The target is a DUF1877 domain-containing protein from Thermomonosporaceae.

Target sequence: MGLAMSYLRLPPSLEGRRDPDGIAQLVFGRPDWRRRHPADRIADVGGAWQALHYLITGDPWDGRPPEGDVVCGGRLLTEDGTGELGMDVIYLPPERVRPVAELLAEVPFGMLAERFDAAAMAAAGVQDADRMDADACERVLRPAYERLTRLFGAAAADGQAVYKTMAPRAR

Starting nanobody, numbered sequentially along its chain: QLQLVESGGGLVQAGGSMRLSCAASGTISNLVVGWHRQAPGKQRELVAKIFYDLTHYDDSVKGRFTISRDNTKNTVYLQMNSLKVEDTAVYYCAAERLGYSGDPYWGQGTQVTVSS

Structure prediction before any mutation:
């Protein structure tokens, strides 16, 4: 139950394409897609995605760019649903990656952690919030935020896009 | 352009039950779909929303209302039990992308009237 997110930085590939689902299949269609990229091009956030989104935007679901673009924002490439991939793929182009990288560079996790309130987050329906405390915030959310910060920083420096995957967690 | 059509509204006695449907003209399986309501003279307020298996409910309806979906029919439902006169409103379906502020698709609304 629940969803997990992973992020992959690559050169932009949507320009001139007519088939967003085809791009998603090309990048993520193989079971071993993770092993086809250097590890520093991938950031795994797992089930922490919604808690991070909440801390960044103040809302479990909504958010304005650039804050909303950190975890969830971008163009949905899997327009016909998850299909054969079993996941959604979201594409954030370089021009939207750069403002996210700037935001993350200027906002240390400690500032975001001020919004952490496990009871309020659980009441809002944030995934896994009923099992989080201040210790989990430091041991789980901070490292995930820092992985995203490094990923977006590197993507911005290289003029890259960020592909986001969202898939059900296995139970 | 995605179109949403609500149905299932009508007149019901307090304590009764009613099920609303929101049928979409296209795929909604990866959108946040919600029900909002607007009582006469009040602002529109969120009632419930669903994204995959994740749900959220306003405190005033928790335990009485259930949001669900059938992706094979591109339809989202609101099951309303233990209805109160205060639940009287026009109910609207809305769909939008997760984390995307700004421009939800809205339905036309369906009237729910709860009589004492």
């Amino acid at each position: 139950m629940g969803l997990a997110m992973s992020y992959l930085r690559l050169p932009p590939s949507l320009e001139g394409r007519r088939d967003p689902d085809g791009i998603a299949q090309l990048v993520f269609g193989r079971p071993d897609w993770r092993r086809r990229h250097p590890a520093d091009r991938i950031a795994d956030v797992g089930g922490a995605w919604q808690a991070l989104h909440y801390l960044i935007t103040g809302d479990p679901w909504d958010g304005r760019p650039p804050e909303g673009d950190v975890v969830c924002g971008g163009r949905l490439l899997t327009e016909d649903g998850t299909g054969e991939l079993g996941m959604d793929v979201i594409y954030l182009p370089p021009e939207r990656v750069r403002p996210v990288a700037e935001l993350l560079a200027e906002v240390p996790f400690g500032m975001l952690a001020e919004r952490f309130d496990a009871a309020a987050m659980a009441a809002a329906g944030v995934q896994d919030a009923d099992r989080m405390d201040a210790d989990a915030c430091e041991r789980v959310l901070r490292p995930a935020y820092e992985r995203l910060t490094r990923l977006f920083g590197a993507a911005a420096a290289d003029g890259q896009a960020v592909y986001k995957t969202m898939a059900p967690r296995a139970r | 352009q995605l179109q949403l059509v609500e149905s299932g509204g009508g007149l019901v006695q307090a304590g009764g039950s009613m099920r609303l449907s929101c049928a979409a003209s296209g795929t909604i399986s990866n959108l946040v779909v919600g029900w909002h309501r607007q009582a006469p003279g009040k602002q529109r307020e969120l009632v419930a929303k669903i994204f995959y298996d994740l749900t959220h409910y306003d405190d005033s309806v928790k335990g009485r209302f259930t949001i669900s979906r059938d992706n094979t029919k591109n339809t989202v439902y609101l099951q309303m039990n233990s209805l109160k006169v205060e639940d009287t409103a026009v109910y609207y379906c809305a769909a939008e992308r997760l984390g995307y502020s700004g421009d939800p698709y809205w339905g036309q609304g369906t009237q729910v009237t709860v009589s004492s």

All structures and binding changes described here are computed predictions, not laboratory measurements.

Trial 1 makes Gly99Tyr in the binder's CDR3, where the glycine forms a backbone hydrogen bond with target Trp61. Predicted binding is weaker, and the variant cannot be placed reliably on the target. The loop may need the small size or backbone freedom of glycine.

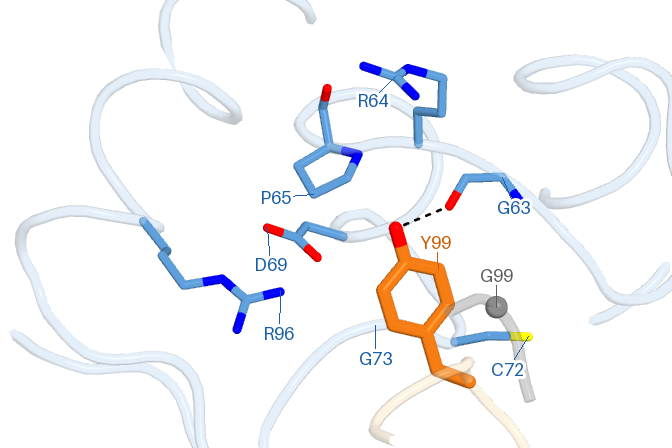
Gly99Tyr is shown near target Gly63, Pro65 and Cys72, with the old residue in gray, the new one in orange and target residues in blue. The close-ups each come from a single predicted structure, whose polar contacts are dashed; only those that persist from model to model count as bonds in the text.

Trial 2 tests Leu54Asp + Gly99Arg. Leu54, in CDR2, lies against target Trp49 and Trp61, while Gly99 bonds to the Trp61 backbone. The pair is expected to hurt, and no dependable complex emerges. Burying a charge against tryptophans and crowding the glycine site are both plausible causes.

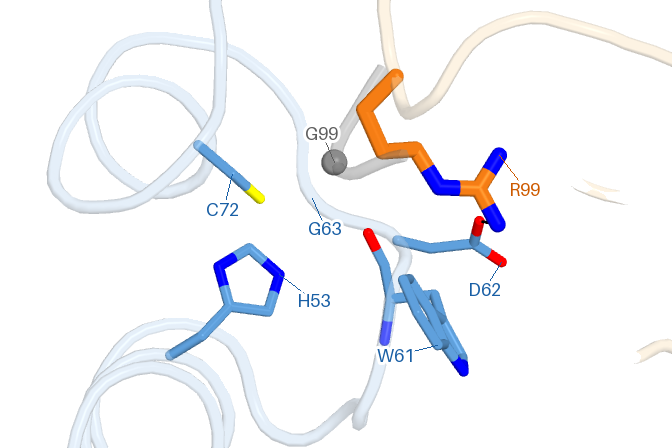
Gly99Arg is shown with target His53, Trp61, Asp62 and Cys72.

Trial 3 combines Val32Tyr + Tyr52His. Val32, in CDR1, touches target Trp61, and Tyr52, in CDR2, rests on target Leu3 and hydrogen bonds to Asp88. The predicted effect is negative, with the binding geometry left uncertain. Tyrosine may be too large at position 32, or histidine too short at position 52.

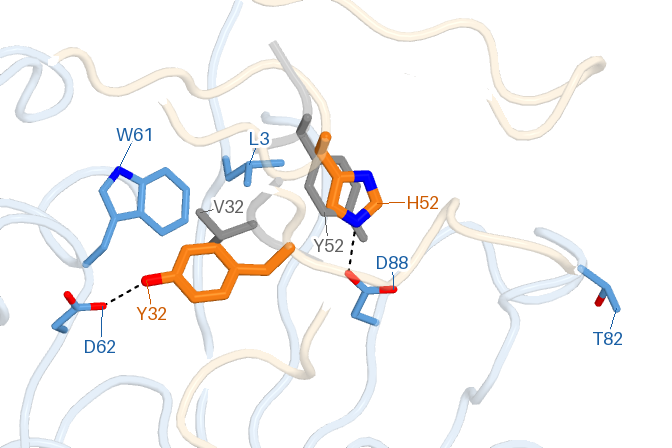
Val32Tyr + Tyr52His is shown with target Leu3, Trp61 and Asp88.

Trial 4 makes Asp53Ser in CDR2. The aspartate meets the target's N-terminus, touching Met1 and hydrogen bonding to the Gly2 backbone. The variant is inferior by the score and has no well-defined placement. Serine, shorter and uncharged, may hold the end of the target chain less well.

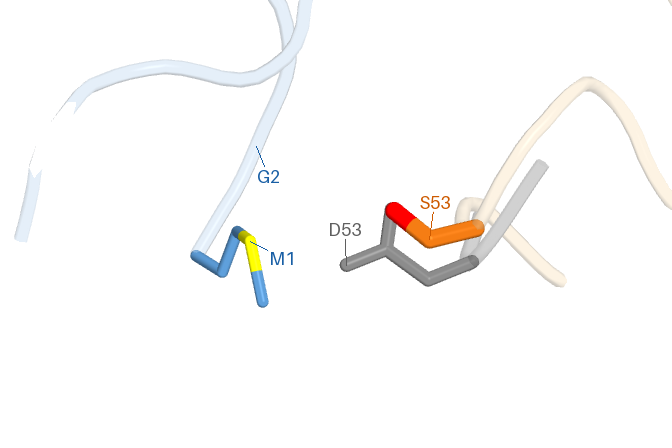
Asp53Ser is shown beside target Met1 and Gly2.

Trial 5 tests Val32Tyr + Glu96Tyr. Val32 contacts target Trp61, and Glu96, in CDR3, sits near the like charge of target Asp62. Predicted binding is weaker, and the modelled arrangement is unreliable. Any relief of charge repulsion may be outweighed by the bulk of the new rings, although their effects cannot be separated.

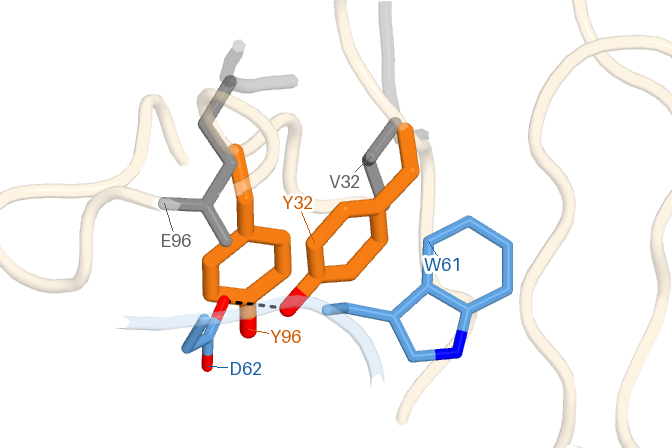
Val32Tyr + Glu96Tyr is shown with target Trp61 and Asp62.

Trial 6 makes Tyr52Thr, replacing the ring that spans target Leu3 and Asp88. The substitution is expected to hurt, and its contacts cannot be assigned with confidence. Threonine keeps a hydroxyl group but probably lacks the reach to bond with the aspartate while covering the leucine.

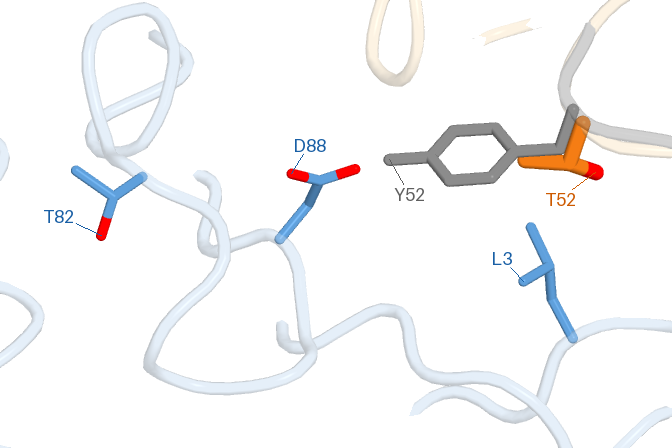
Tyr52Thr is shown with target Leu3, Thr82 and Asp88.

Trial 7 combines Ser29Asp + Leu54Gly. Ser29, in CDR1, only grazes target Gly81, whereas Leu54 leans on target Trp49 and Trp61. The predicted effect is negative, with no convincing binding mode, so the starting design remains the best so far. Glycine presumably gives up hydrophobic packing, and the aspartate may be repelled by target Asp80.

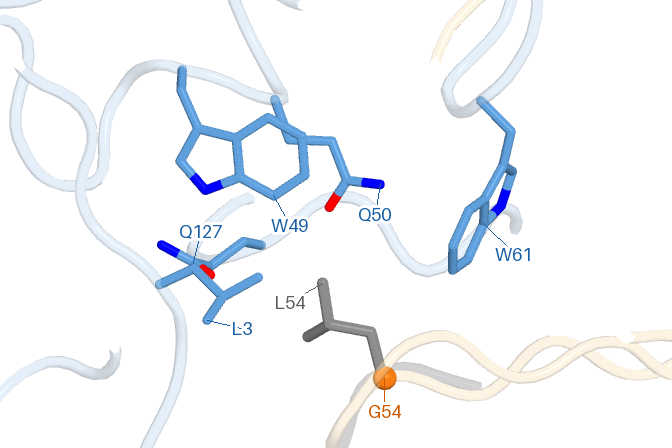
Leu54Gly is overlaid on the earlier design's pose, near target Trp49, Gln50 and Trp61.

Trial 8 makes Ser101Val in CDR3. The serine touches target Arg64 and shares a backbone hydrogen bond with target Gly63. Predicted binding is stronger, and this variant becomes the best design so far. The valine finds no consistent partner, binder Asn30 loses contact with target Leu76, and binder Gly99 loses its bond to target Trp61. The contacts therefore do not explain the gain, though valine might favor a useful loop shape.

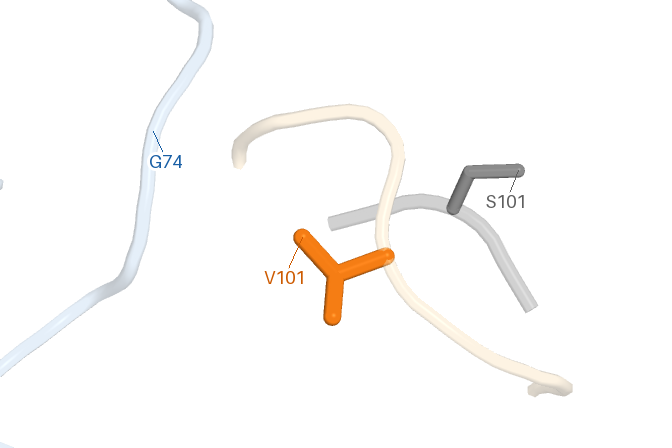
Ser101Val is shown near target Gly74, with the old binder overlaid on the new pose.

Trial 9 adds Thr55Ile + Arg97Gln. Thr55, in CDR2, brushes target Trp61 and Gly125, and Arg97, in CDR3, now rests on target Leu76. The variant is superior by the score, and both substitutions are carried forward. Ile55 makes no lasting contact, while Gln97 keeps the Leu76 packing and hydrogen bonds to the backbone of target Gly74. Elsewhere, binder Ser29 gains a bond to target Asp80, and binder Gly99 recovers its bond to Trp61. A neutral amide plausibly suits the exposed backbone of this target loop, but either substitution could be responsible.

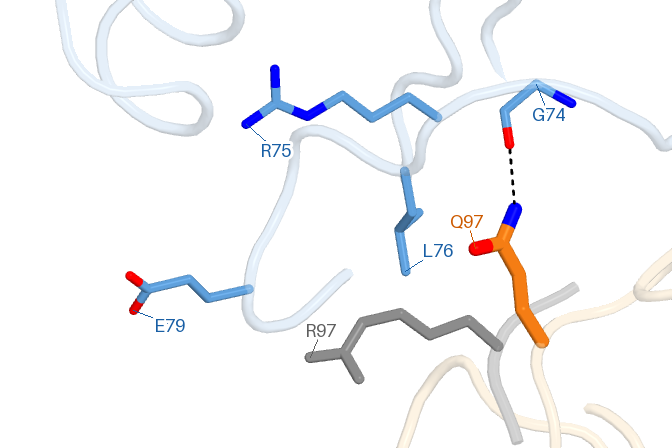
Arg97Gln is shown with target Gly74, Arg75, Leu76 and Glu79.

Trial 10 tests Ser29Phe + Tyr100Ile. Ser29 hydrogen bonds to target Asp80, and Tyr100, in CDR3, has only a glancing contact with target Asp62. The pair is expected to hurt. Phe29 lies against target Thr82 instead, Ile100 skims target Asp62 and Gly74, and binder Leu54 loses a contact with target Gln127. Trading a hydrogen bond for a hydrophobic ring on a polar loop may account for part of the loss.

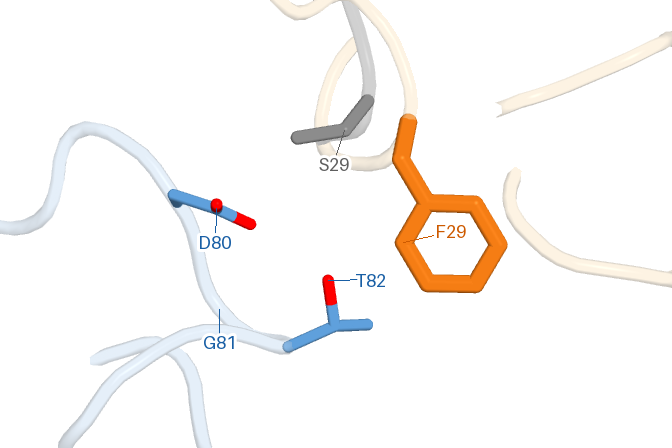
Ser29Phe is shown with target Asp80, Gly81 and Thr82.

Trial 11 combines Lys49Trp + Tyr52Glu in CDR2. Lys49 lies along target Trp61, and Tyr52 engages target Leu3 and Asp88. Predicted binding is much weaker, and no trustworthy complex results. Glutamate would remove the ring and bring a negative charge toward Asp88, while tryptophan may crowd Trp61.

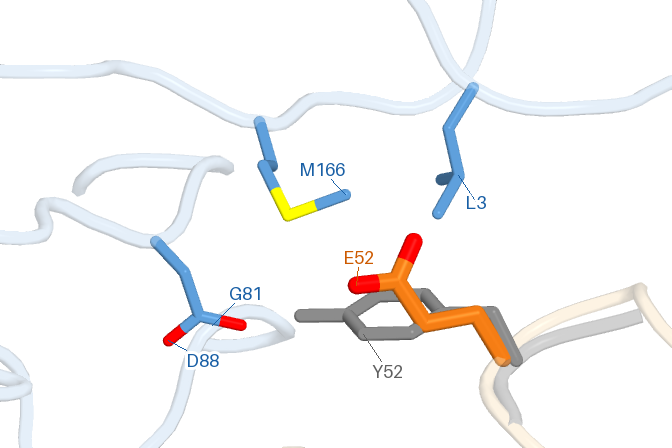
Tyr52Glu is overlaid on the earlier design's pose, near target Leu3, Asp88 and Met166.

Trial 12 tests Thr27Asp + Leu98Gly. Thr27, in CDR1, touches target Asp80, and Leu98, in CDR3, nestles among target Trp49, Trp61, Cys72 and Met166. The predicted effect is strongly negative, and the binder's position becomes uncertain. Likely causes are an uncovered hydrophobic patch and repulsion between neighboring aspartates.

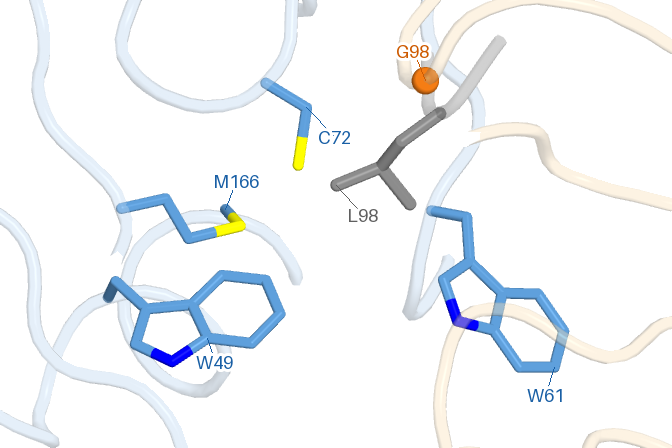
Leu98Gly is shown with target Trp49, Trp61, Cys72 and Met166.

Trial 13 makes Ile50Leu + Leu54Phe in CDR2. Ile50 scarcely reaches target Trp61, while Leu54 contacts target Trp49, Trp61 and Gln127. The pair is expected to help and joins the best design so far. Leu50 remains marginal, but Phe54 keeps the leucine's partners and adds target Leu3 and Gln50. Binder Lys49 gains a salt bridge to target Asp62, and binder Gln97 a bond to the target Leu76 backbone. In exchange, binder Asp53 loses its bond to target Gly2, and binder Leu98 its contact with target Met166. The broader ring probably fills the space beside the tryptophans better, although a contribution from Leu50 cannot be excluded.

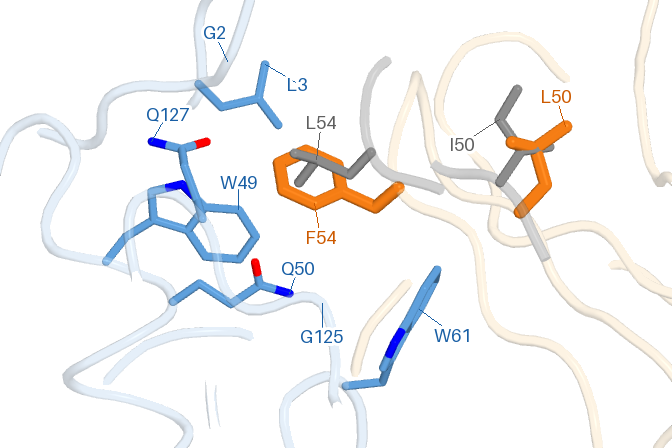
Ile50Leu + Leu54Phe is shown with target Leu3, Trp49, Gln50, Trp61 and Gln127.

Trial 14 combines Val32Phe + Gly99Val. Val32 sits against target Trp61, and Gly99 now lightly touches target Trp61, Cys72 and Gly73. The variant is far inferior by the score and lacks a reliable placement. Every variant that enlarges either residue has fared worse, which suggests that space is tight at these sites.

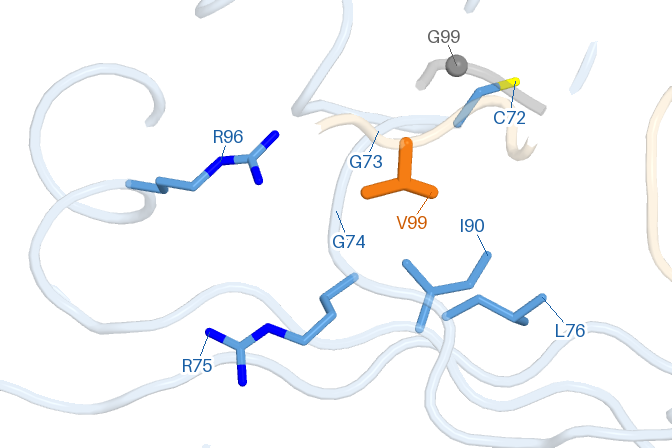
Gly99Val is overlaid on the earlier design's pose, near target Cys72, Gly73 and Gly74.

Trial 15 tests Phe54Leu + Gln97Pro. Phe54 contacts target Leu3, Trp49, Gln50, Trp61 and Gln127, while Gln97 rests on target Leu76 and bonds to the backbone of Gly74 and Leu76. Predicted binding is much weaker. Leu54 reaches only the tryptophans and Pro97 keeps only the Leu76 packing, although binder Leu98 regains target Met166. Reduced packing and lost hydrogen bonds probably both matter, and proline may also strain the loop.

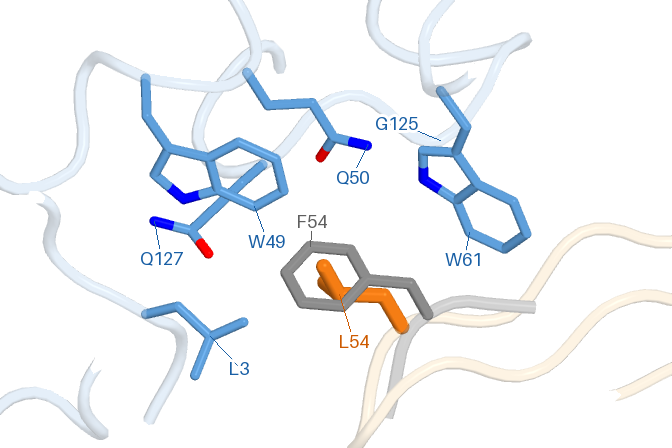
Phe54Leu is shown with target Leu3, Trp49, Gln50, Trp61 and Gln127.

Trial 16 makes Tyr52Leu + Asp53Val. Tyr52 still spans target Leu3 and Asp88, whereas Asp53 now only brushes target Met1. The predicted effect is strongly negative, with no clear binding mode. Leucine cannot hydrogen bond to Asp88, a likely cost given the other tyrosine replacements, but the valine may share the blame.

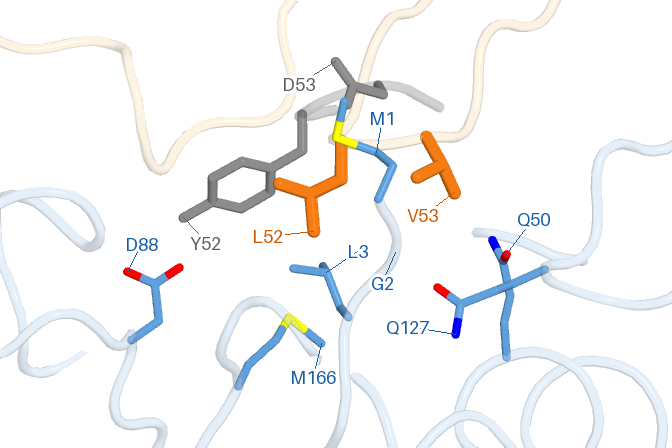
Tyr52Leu + Asp53Val is overlaid on the earlier design's pose, near target Met1, Leu3 and Asp88.

Trial 17 makes His56Phe in CDR2, where the histidine leans on target Trp61. The substitution is expected to hurt considerably. Phe56 holds no steady contact and binder Phe54 loses target Gln50, while binder Leu98 picks up target Met166. The smaller, polar histidine ring seems to fit here in a way that aromatic character alone cannot reproduce.

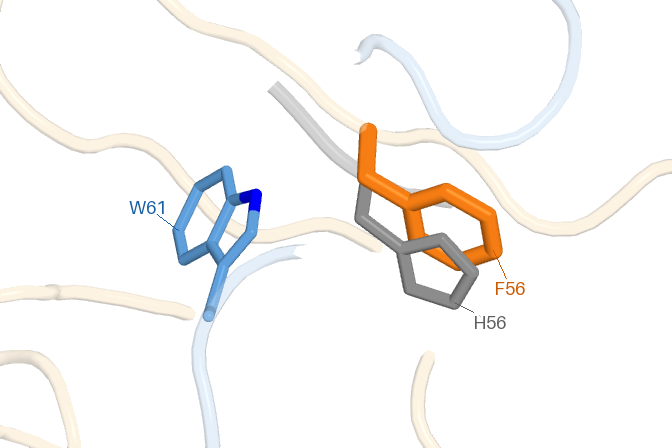
His56Phe is shown with target Trp61.

Trial 18 makes Gln97Ile, replacing the residue that touches target Leu76 and bonds to the backbone of Gly74 and Leu76. The variant is far inferior by the score. Isoleucine preserves the packing but not the hydrogen bonds. Binder Ser29 also loses its bond to target Asp80, while binder Leu98 gains target Met166. Because this substitution stands alone, it points to the glutamine's amide as an important feature.

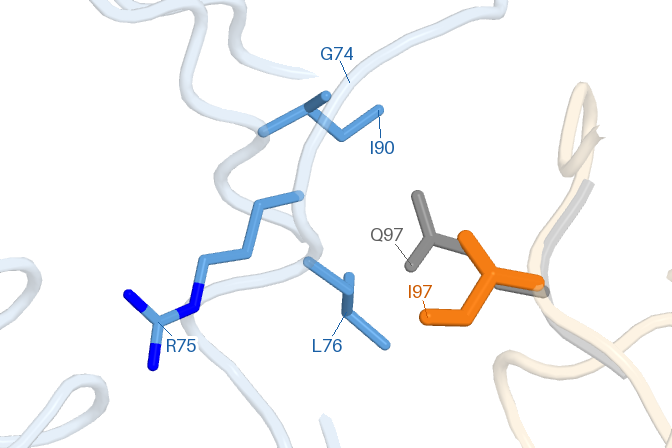
Gln97Ile is shown with target Gly74, Arg75, Leu76 and Ile90.

The best design overall is that of trial 13, carrying Ile50Leu + Leu54Phe + Thr55Ile + Arg97Gln + Ser101Val. Its predicted binding is much stronger than that of the start, and its interface is modelled with confidence.

Final sequence: QLQLVESGGGLVQAGGSMRLSCAASGTISNLVVGWHRQAPGKQRELVAKLFYDFIHYDDSVKGRFTISRDNTKNTVYLQMNSLKVEDTAVYYCAAEQLGYVGDPYWGQGTQVTVSS

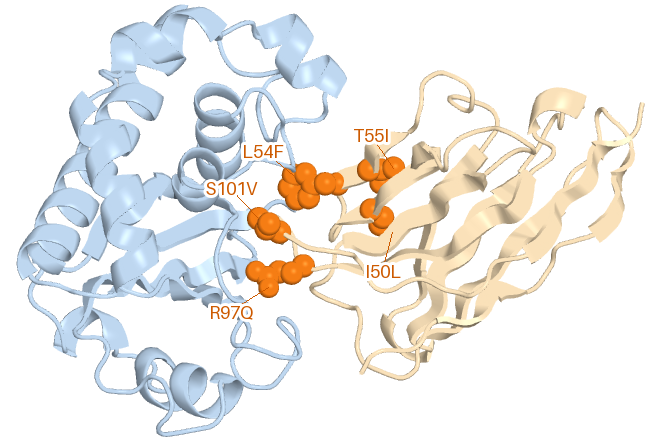
The final complex is shown with the target in pale blue, the binder in pale orange and the side chains that differ from the start as orange spheres.

The predictions favor a binder that surrounds target Trp61 and covers the hydrophobic surface beside it. Binder Val32, Lys49, Phe51, Phe54, His56 and Leu98 all touch this tryptophan. The preferred set has aromatic rings at positions 51 and 54, a compact side chain at 32, histidine at 56, leucine at 98, and a lysine at 49 that can also pair with target Asp62. Glycine is favored at 99, and valine over serine at 101, where it touches target Pro65 in the final complex, though the reason for its benefit is unclear.

Around this core, the predictions favor hydrogen bonding side chains: binder Gln97 for the backbone of target Gly74 and Leu76, binder Tyr52 and Asn30 for target Asp88, and binder Ser29 for target Asp80. The roles of Asn30 and Phe51 rest on modelled contacts alone, since neither is varied.

Single substitutions argue against bulk at binder position 99, a short side chain at 52, serine at 53, phenylalanine at 56 and a nonpolar residue at 97. With less certainty, paired substitutions argue against large rings at 32, stripping the hydrophobic side chains from 54 or 98, and placing acidic residues opposite target Asp80 or Asp88.